The target is the centromere protein J C-terminal domain-containing protein from Boreoeutheria.

Target sequence: MITQTASQHRCFWCLQIYYHANAQTTCTTYPDGLEVVQFPNKQTEKFYPDGSKEIVFPDGTVKHLKDGQEETLFPDGTIVRVERNGDKTIVLSNGQKEIHTAQFKRREYPDGTVKTVYCSGCQETEYASRRVKIKDEAGNIILDKKQMSPQHAESHGKRQLQFFAKTDKN

Starting minibinder: SDPEEARRSLINARIIASSFMDFLRDGWFATEAELEFYRNSLRRLVRKHPNDPELRYALRRAQ

Modelled complex:
């Protein structure tokens, strides 16, 4: 509610701007329902019509809250997303991605290699070459499947557009 | 700088340190490029947060 004491109010059509002198903040309400609050320290908070919220901190950190999900973008390029169920995704500035769930931890490297550690202790590695290696909890290799080379796949005449790339972005 | 900014920076620093320590704990192989990324990141973060023992420990393990 924007009915507190305001030192200044400006209206341009359906755009309403309040300055709250006690907190030294400016609140702008847009016709579509977007509300933007600007603080003296240059922090900005946006309240979207769908109920989501975005905070831009003075240091450049950006936090987005939506449907029980939280995403934080740090100035160094690190991105952390936490889902409602506690699952976590971390993207580092070198392109490395980590996915943490109750069932597994997965690390996706920039070269296309994907490593997964399951809660049982089993480990799966899919290399950029599409070689797949699985180790049990004792470290024994229980699967080591070598994929066909790109030359052999090309000779089969199948178009690559029919395959899903393992490194496809979500 | 303001205390909340320092706290956010430290949270980020600890995310990077934890990522490295998980790497060590899981026994996954790393390329030299990955190790150098962590070393450079941790050196910078220890300078920024010199009194944080977790960051110093992570850097010690990366060297």
């Amino acid at each position: 509610m924007i009915t507190q004491t305001a030192s200044q109010h400006r209206c341009f059509w359906c755009l309403q701007i309040y300055y709250h002198a006690n907190a030294q903040t400016t609140c702008t309400t847009y016709p579509d329902g977007l509300e933007v609050v600007q603080f003296p320290n240059k922090q900005t908070e946006k309240f979207y019509p769908d109920g989501s919220k975005e905070i831009v901190f003075p240091d450049g950190t950006v936090k987005h809250l939506k449907d029980g999900q939280e995403e934080t973008l740090f100035p160094d390029g690190t991105i952390v997303r936490v889902e409602r169920n506690g699952d976590k995704t971390i993207v580092l500035s070198n392109g490395q991605k980590e996915i943490h769930t109750a069932q597994f931890k997965r690390r996706e490297y920039p070269d296309g290699t994907v490593k997964t550690v399951y809660c049982s202790g089993c480990q799966e590695t899919e290399y950029a070459s599409r070689r797949v290696k699985i180790k049990d909890e004792a470290g024994n290799i229980i699967l080591d499947k070598k994929q066909m080379s790109p030359q052999h796949a090309e000779s089969h005449g199948k178009r690559q557009l029919q395959f899903f790339a393992k490194t496809d972005k979500n | 700088s303001d205390p909340e900014e320092a706290r956010r920076s430290l949270i980020n620093a600890r995310i990077i340190a934890s990522s490295f320590m998980d790497f060590l704990r899981d026994g996954w192989f790393a390329t030299e490029a990955e190790l150098e990324f962590y070393r450079n990141s941790l050196r910078r973060l220890v300078r920024k947060h010199p009194n944080d023992p977790e960051l110093r420990y992570a850097l010690r393990r990366a060297q």

All structures and binding outcomes here are computed predictions, with no experimental measurements behind them.

## Step 1: E5I/F29H/E34Q

With E5I/F29H/E34Q in place, the binder was predicted to fall far short of the starting design, the initial running best. Binder E5 had rested against the similarly charged target D59, loop residue F29 had grazed target K115 and Y127, and E34 had leaned on target Y109. The variant had no reliable bound arrangement, and no single mutation could be blamed.

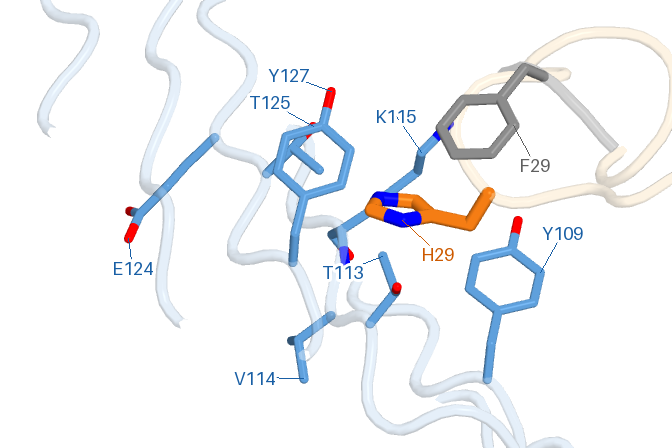
F29H overlaid on the earlier pose near target K115 and Y127, with the old side chain gray, the new one orange and target residues blue. These views use one predicted model apiece and draw its polar contacts as dashes; the discussion ignores those that don't recur across predictions.

## Step 2: L45F

L45F was predicted to severely impair binding to the target. L45, in binder helix 2, had made no consistent target contact, yet the variant could not be placed with confidence. The contacts did not explain this loss.

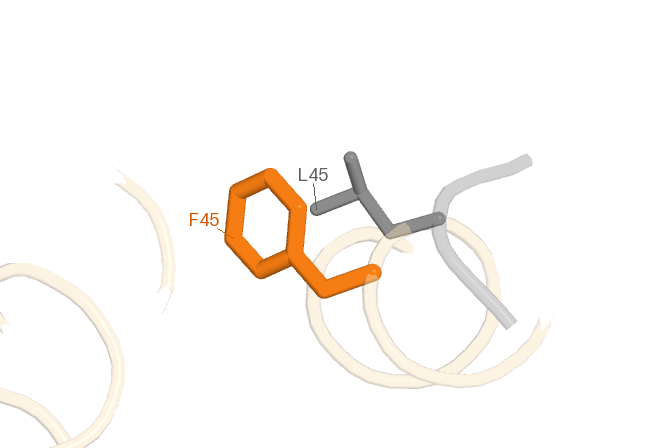
L45F, with no target residue close enough to be drawn.

## Step 3: I15Q

Relative to the running best, I15Q strongly disfavored the modelled complex. I15, in binder helix 1, had nestled against target F74 and I90. Glutamine gave no convincing pose, probably because a polar amide is a poor partner for that hydrophobic patch.

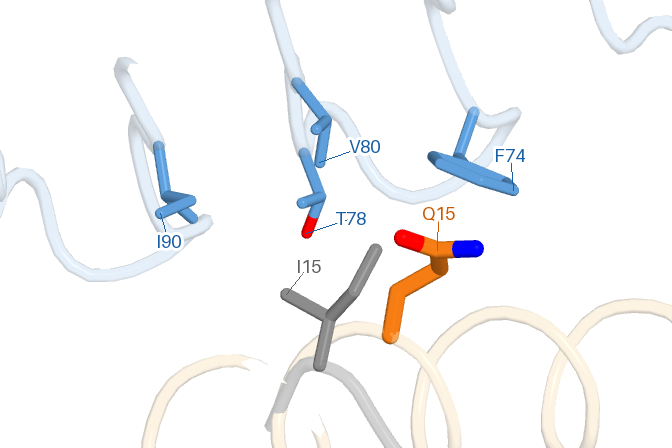
I15Q beside target F74, T78, V80 and I90.

## Step 4: F37T

For F37T, the predicted call was far worse. The ring of F37, in binder helix 2, had lain against target L92 and N94. Threonine, small and partly polar, likely could not cover that surface, and the variant's placement was uncertain.

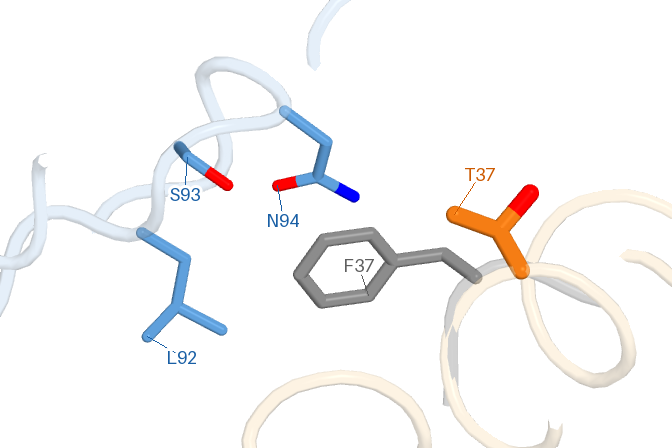
F37T overlaid on the earlier pose near target L92, S93 and N94.

## Step 5: R8Q/N12D/R25Y

Carrying R8Q/N12D/R25Y, the binder was expected to badly underperform the running best. Binder R8 had formed a salt bridge with target D59, N12 had hydrogen-bonded to target D76, and R25 had sat near the like charge of target K105. No dependable pose emerged. Losing the bridge and placing an acid beside D76 may have outweighed any relief near K105.

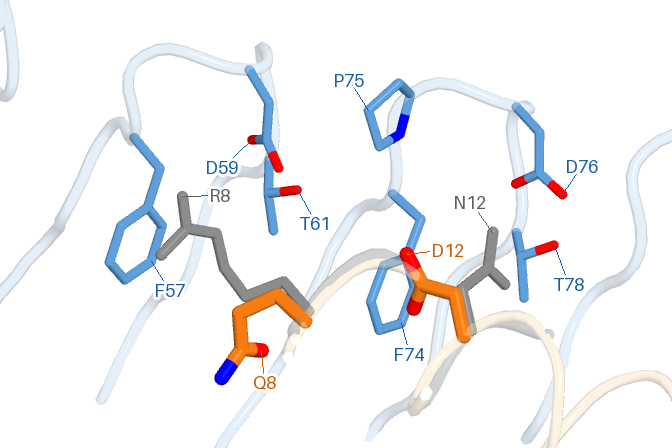
R8Q/N12D overlaid on the earlier pose near target F57, D59, F74 and D76.

## Step 6: F23W/E34A/Y38A

F23W/E34A/Y38A sharply impaired computed binding. Binder F23 had only brushed target R107 and Y109, E34 had contacted Y109, and Y38 had hydrogen-bonded to target Q96. The alanines cut back two contacting side chains while tryptophan added bulk. Any of these might explain why no clear binding mode remained.

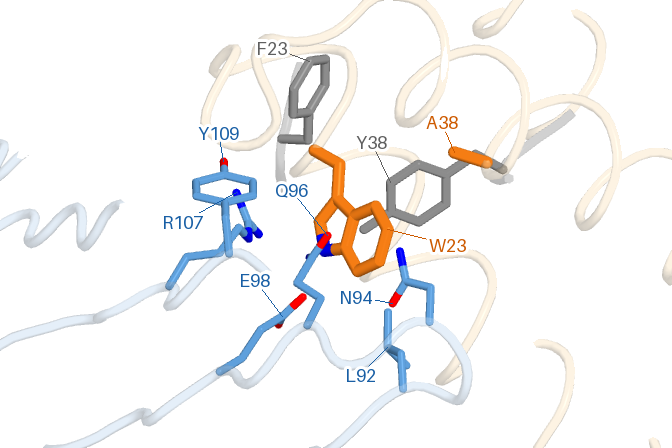
F23W/Y38A overlaid on the earlier pose near target Q96, R107 and Y109.

## Step 7: I11V/E34L/F37I

Against the running best, I11V/E34L/F37I was predicted to make complex formation much less favorable. Binder I11 had skimmed target F74, while E34 and F37 had seated helix 2 on target Y109, L92 and N94. The variant lacked a trustworthy pose. Given step 4, the missing ring was a plausible but unproven cause.

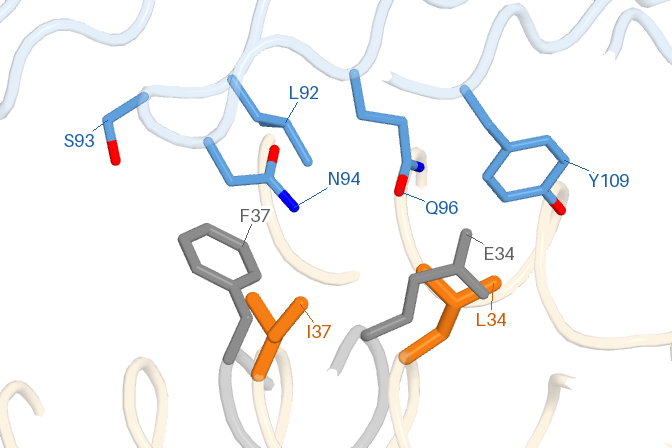
E34L/F37I overlaid on the earlier pose near target L92, N94 and Y109.

## Step 8: S19R

The computed verdict on S19R was far worse. Binder S19 had made a hydrogen bond to target E98 and a backbone hydrogen bond with target R107. Arginine might have paired with E98, but it yielded no credible pose, perhaps because it was too long or was repelled by R107.

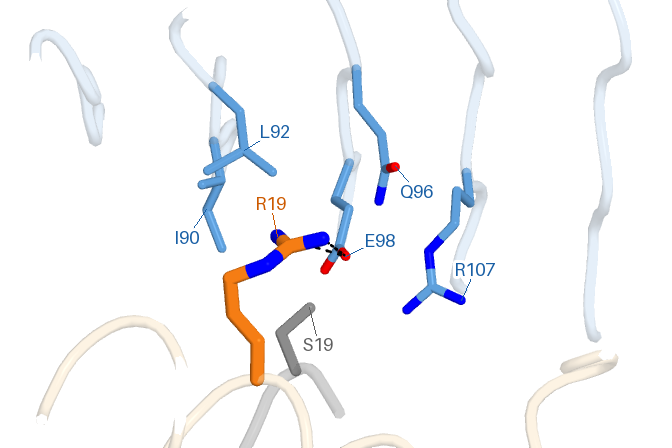
S19R beside target Q96, E98 and R107.

## Step 9: F37H

With F37H, the binder was predicted to trail far behind the running best. Histidine kept a flat ring where F37 had met target L92 and N94, yet the complex became uncertain. This suggested that ring size or hydrophobicity mattered too.

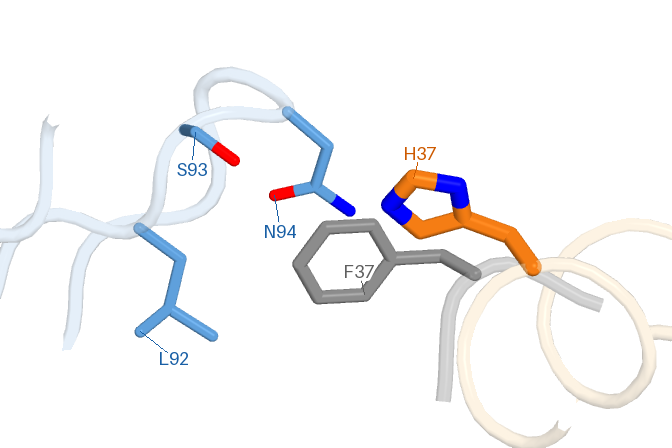
F37H overlaid on the earlier pose near target L92, S93 and N94.

## Step 10: F23S

F23S was predicted to improve binding to the target. Where the large phenylalanine in binder helix 1 had scarcely reached target R107 and Y109, serine hydrogen-bonded to R107. A small hydroxyl apparently suited this charged neighbor better than a loosely engaged ring. F23S was carried forward.

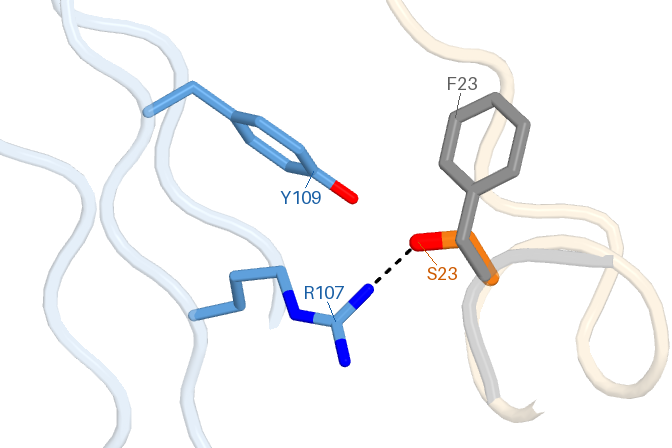
F23S near target R107 and Y109, with the old binder overlaid on the new pose.

## Step 11: S19R

Relative to the new running best, S19R heavily disfavored the predicted complex. Binder S19 now had a hydrogen bond to target Q96 alongside its links to E98 and R107. Arginine again left the binder without a reliable placement, so a smaller residue one helical turn away did not rescue it.

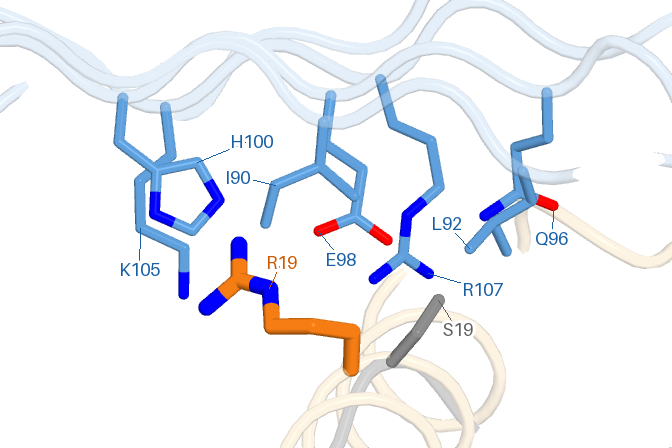
S19R overlaid on the earlier pose near target Q96, E98 and R107.

## Step 12: D26N

For D26N, the predicted call was far better. D26, in binder helix 1, had lacked a steady partner, whereas asparagine rested on target V117 and made a backbone hydrogen bond with target Q123. Binder S19 gained another hydrogen bond to target R107 and binder W28 gained one to Q123, although binder Y38 lost its packing against target L92.

A neutral amide sheds water more easily than a carboxylate, which may have let this end of the helix settle beside the valine. D26N joined F23S in the running best.

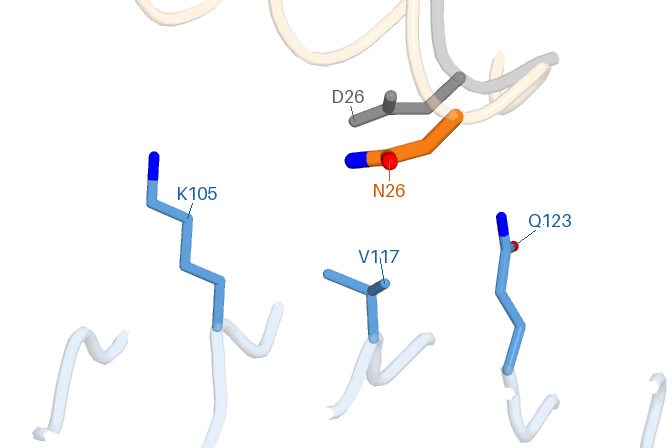
D26N beside target K105, V117 and Q123.

## Step 13: R8Y/N12L/S19F

With R8Y/N12L/S19F in place, modelled binding dropped far below the running best. The original binder residues had supplied the salt bridge to target D59 and hydrogen bonds to target D76, T78, E98 and R107. In a shifted pose, Y8 met target K63, L12 met target T72, F74 and V80, and F19 met target K88, I90, E98 and H100. Binder I15 also slipped off I90. The new packing seemed a poor substitute for the polar pairings.

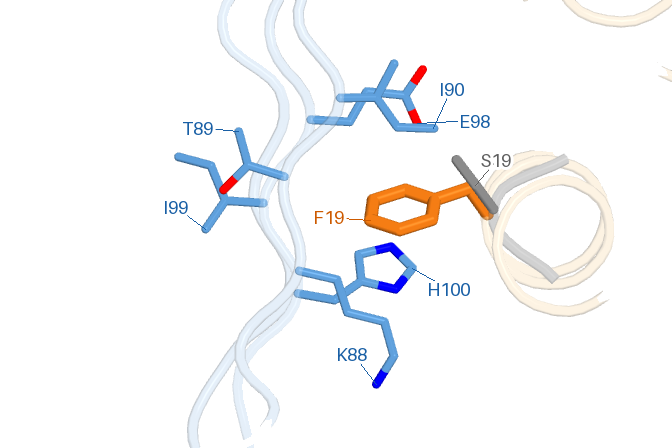
S19F near target K88, I90, E98 and H100, with the old binder overlaid on the new pose.

## Step 14: N12A

N12A greatly weakened predicted binding. Alanine kept the contact with target F74 and also touched T72 and V80, but it could not make asparagine's hydrogen bonds to target D76 and T78. Those bonds therefore looked like the main contribution of binder N12.

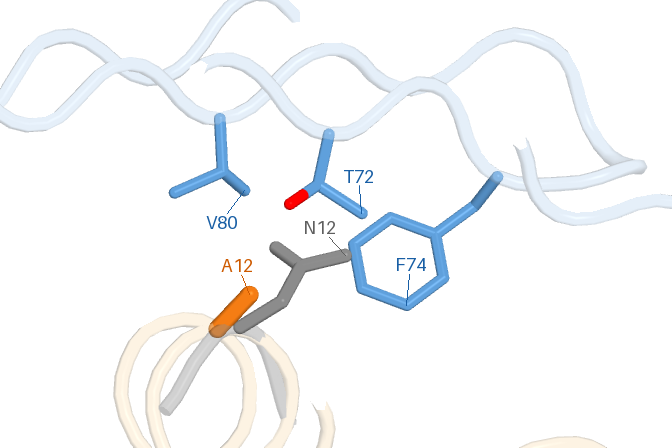
N12A near target T72, F74 and V80, with the old binder overlaid on the new pose.

## Step 15: F37L

Compared with the running best, F37L was expected to strongly disfavor complex formation. Leucine preserved hydrophobicity but gave no well-defined pose. With threonine and histidine also faring poorly, the surface at target L92 and N94 seemed to prefer a side chain that was broad, flat and nonpolar all at once.

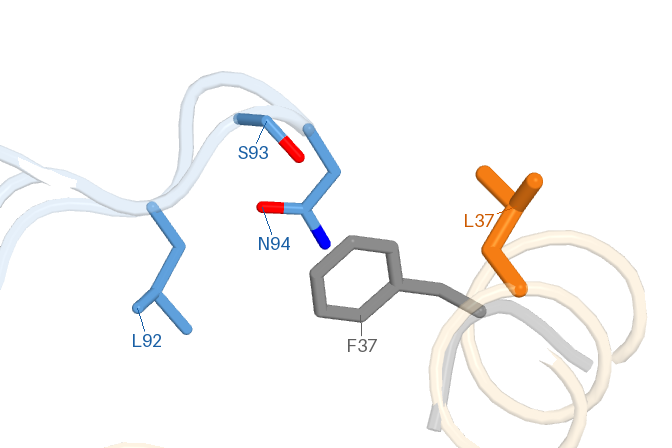
F37L overlaid on the earlier pose near target L92, S93 and N94.

## Step 16: E5K

The computed call on E5K was far worse. Binder E5 had pressed against target D59 despite their shared charge, while lysine hardly reached it and formed no salt bridge. Lost packing may have contributed, but the contacts did not account well for so large a drop.

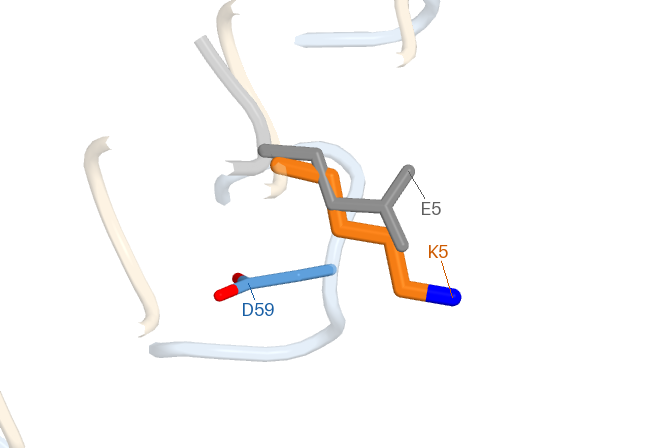
E5K near target D59, with the old binder overlaid on the new pose.

## Step 17: Y38W

Bearing Y38W, the binder was predicted to underperform the running best by a wide margin. Y38, in helix 2, had hydrogen-bonded to target Q96. Tryptophan is bulkier and lacks the hydroxyl, and either difference could explain why the variant had no convincing fit.

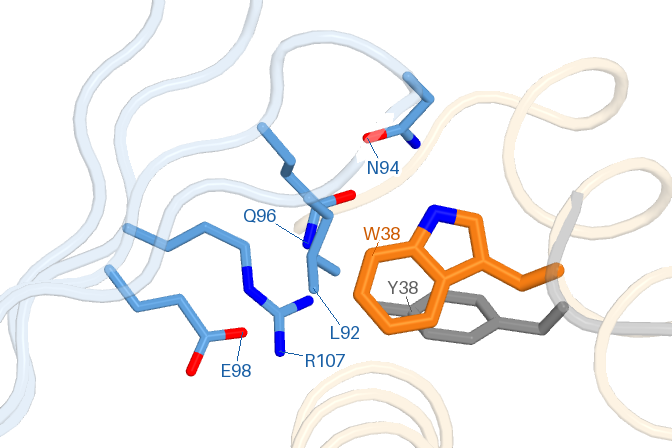
Y38W overlaid on the earlier pose near target L92, N94 and Q96.

## Step 18: I15F

I15F markedly impaired modelled binding. Binder I15 had sat against target I90, whereas the phenylalanine variant could not be positioned reliably. Together with I15Q, this large loss suggested that the site called for a compact shape as well as hydrophobicity.

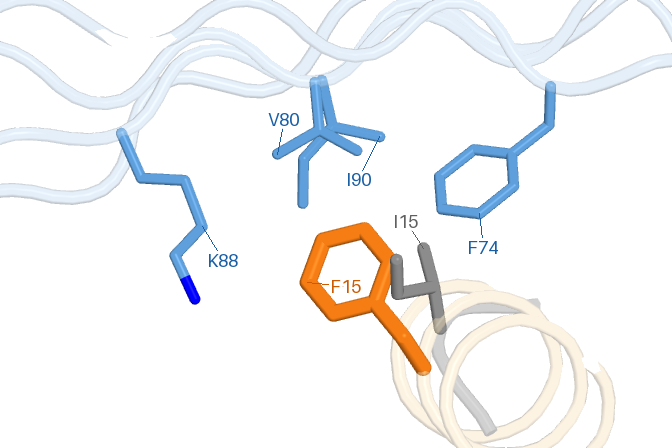
I15F overlaid on the earlier pose near target F74, V80, K88 and I90.

## Step 19: E5A/L45F/Y57E

Relative to the running best, E5A/L45F/Y57E was predicted to favor complex formation. Binder A5 kept the contact with target D59 without the charge conflict, F45 reached target D76, and position 57 in helix 3 still had no steady target partner. Binder I11 and I15 both gained packing against target F74.

All three mutations were kept, and none could be credited separately. L45F alone had fared very poorly in step 2, so its effect probably depended on the surrounding sequence.

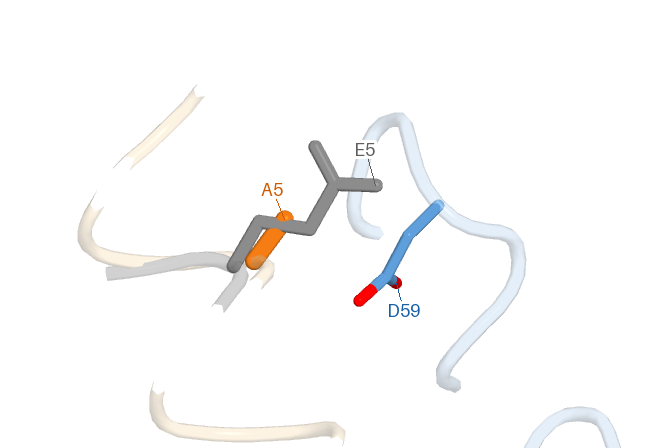
E5A beside target D59.

## What the target wants from a binder

The overall best carried E5A/F23S/D26N/L45F/Y57E. It had a confidently modelled interface and was predicted to bind far better than the start.

Final sequence: SDPEAARRSLINARIIASSFMDSLRNGWFATEAELEFYRNSLRRFVRKHPNDPELREALRRAQ

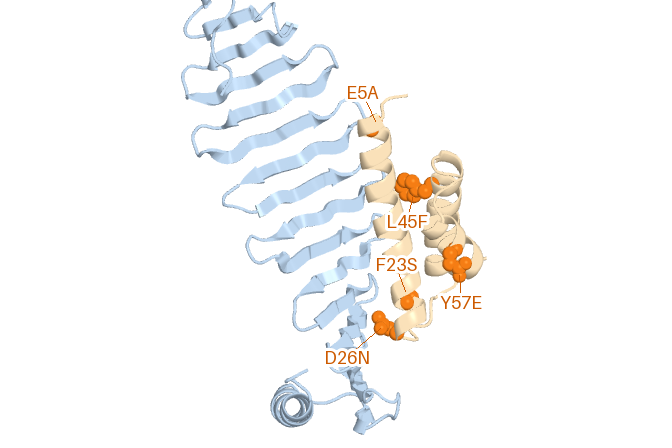
The final complex, with the target pale blue, the binder pale orange and side chains that differ from the start as orange spheres.

The predictions favor a binder whose first helix carries specific polar partners: R8 for target D59, N12 for target D76 and T78, and a small S19 for target E98 and R107. Farther along, they prefer serine at 23 beside R107 and neutral asparagine at 26 beside target V117 and Q123, where binder W28 also rests.

They also favor closely fitted hydrophobic contacts, with isoleucine at 15 against target F74 and I90 and phenylalanine at 37 against target L92 and N94. Tyrosine at 38 supplies the hydrogen bond to target Q96. A5, F45 and E57 are supported only as a group.

The predictions argue against trading the polar contacts for packing alone, adding bulk at binder positions 15, 19 or 38, making 15 polar, or replacing F37. They also caution against adding a positive charge simply because a target acid is nearby, as E5K and S19R did.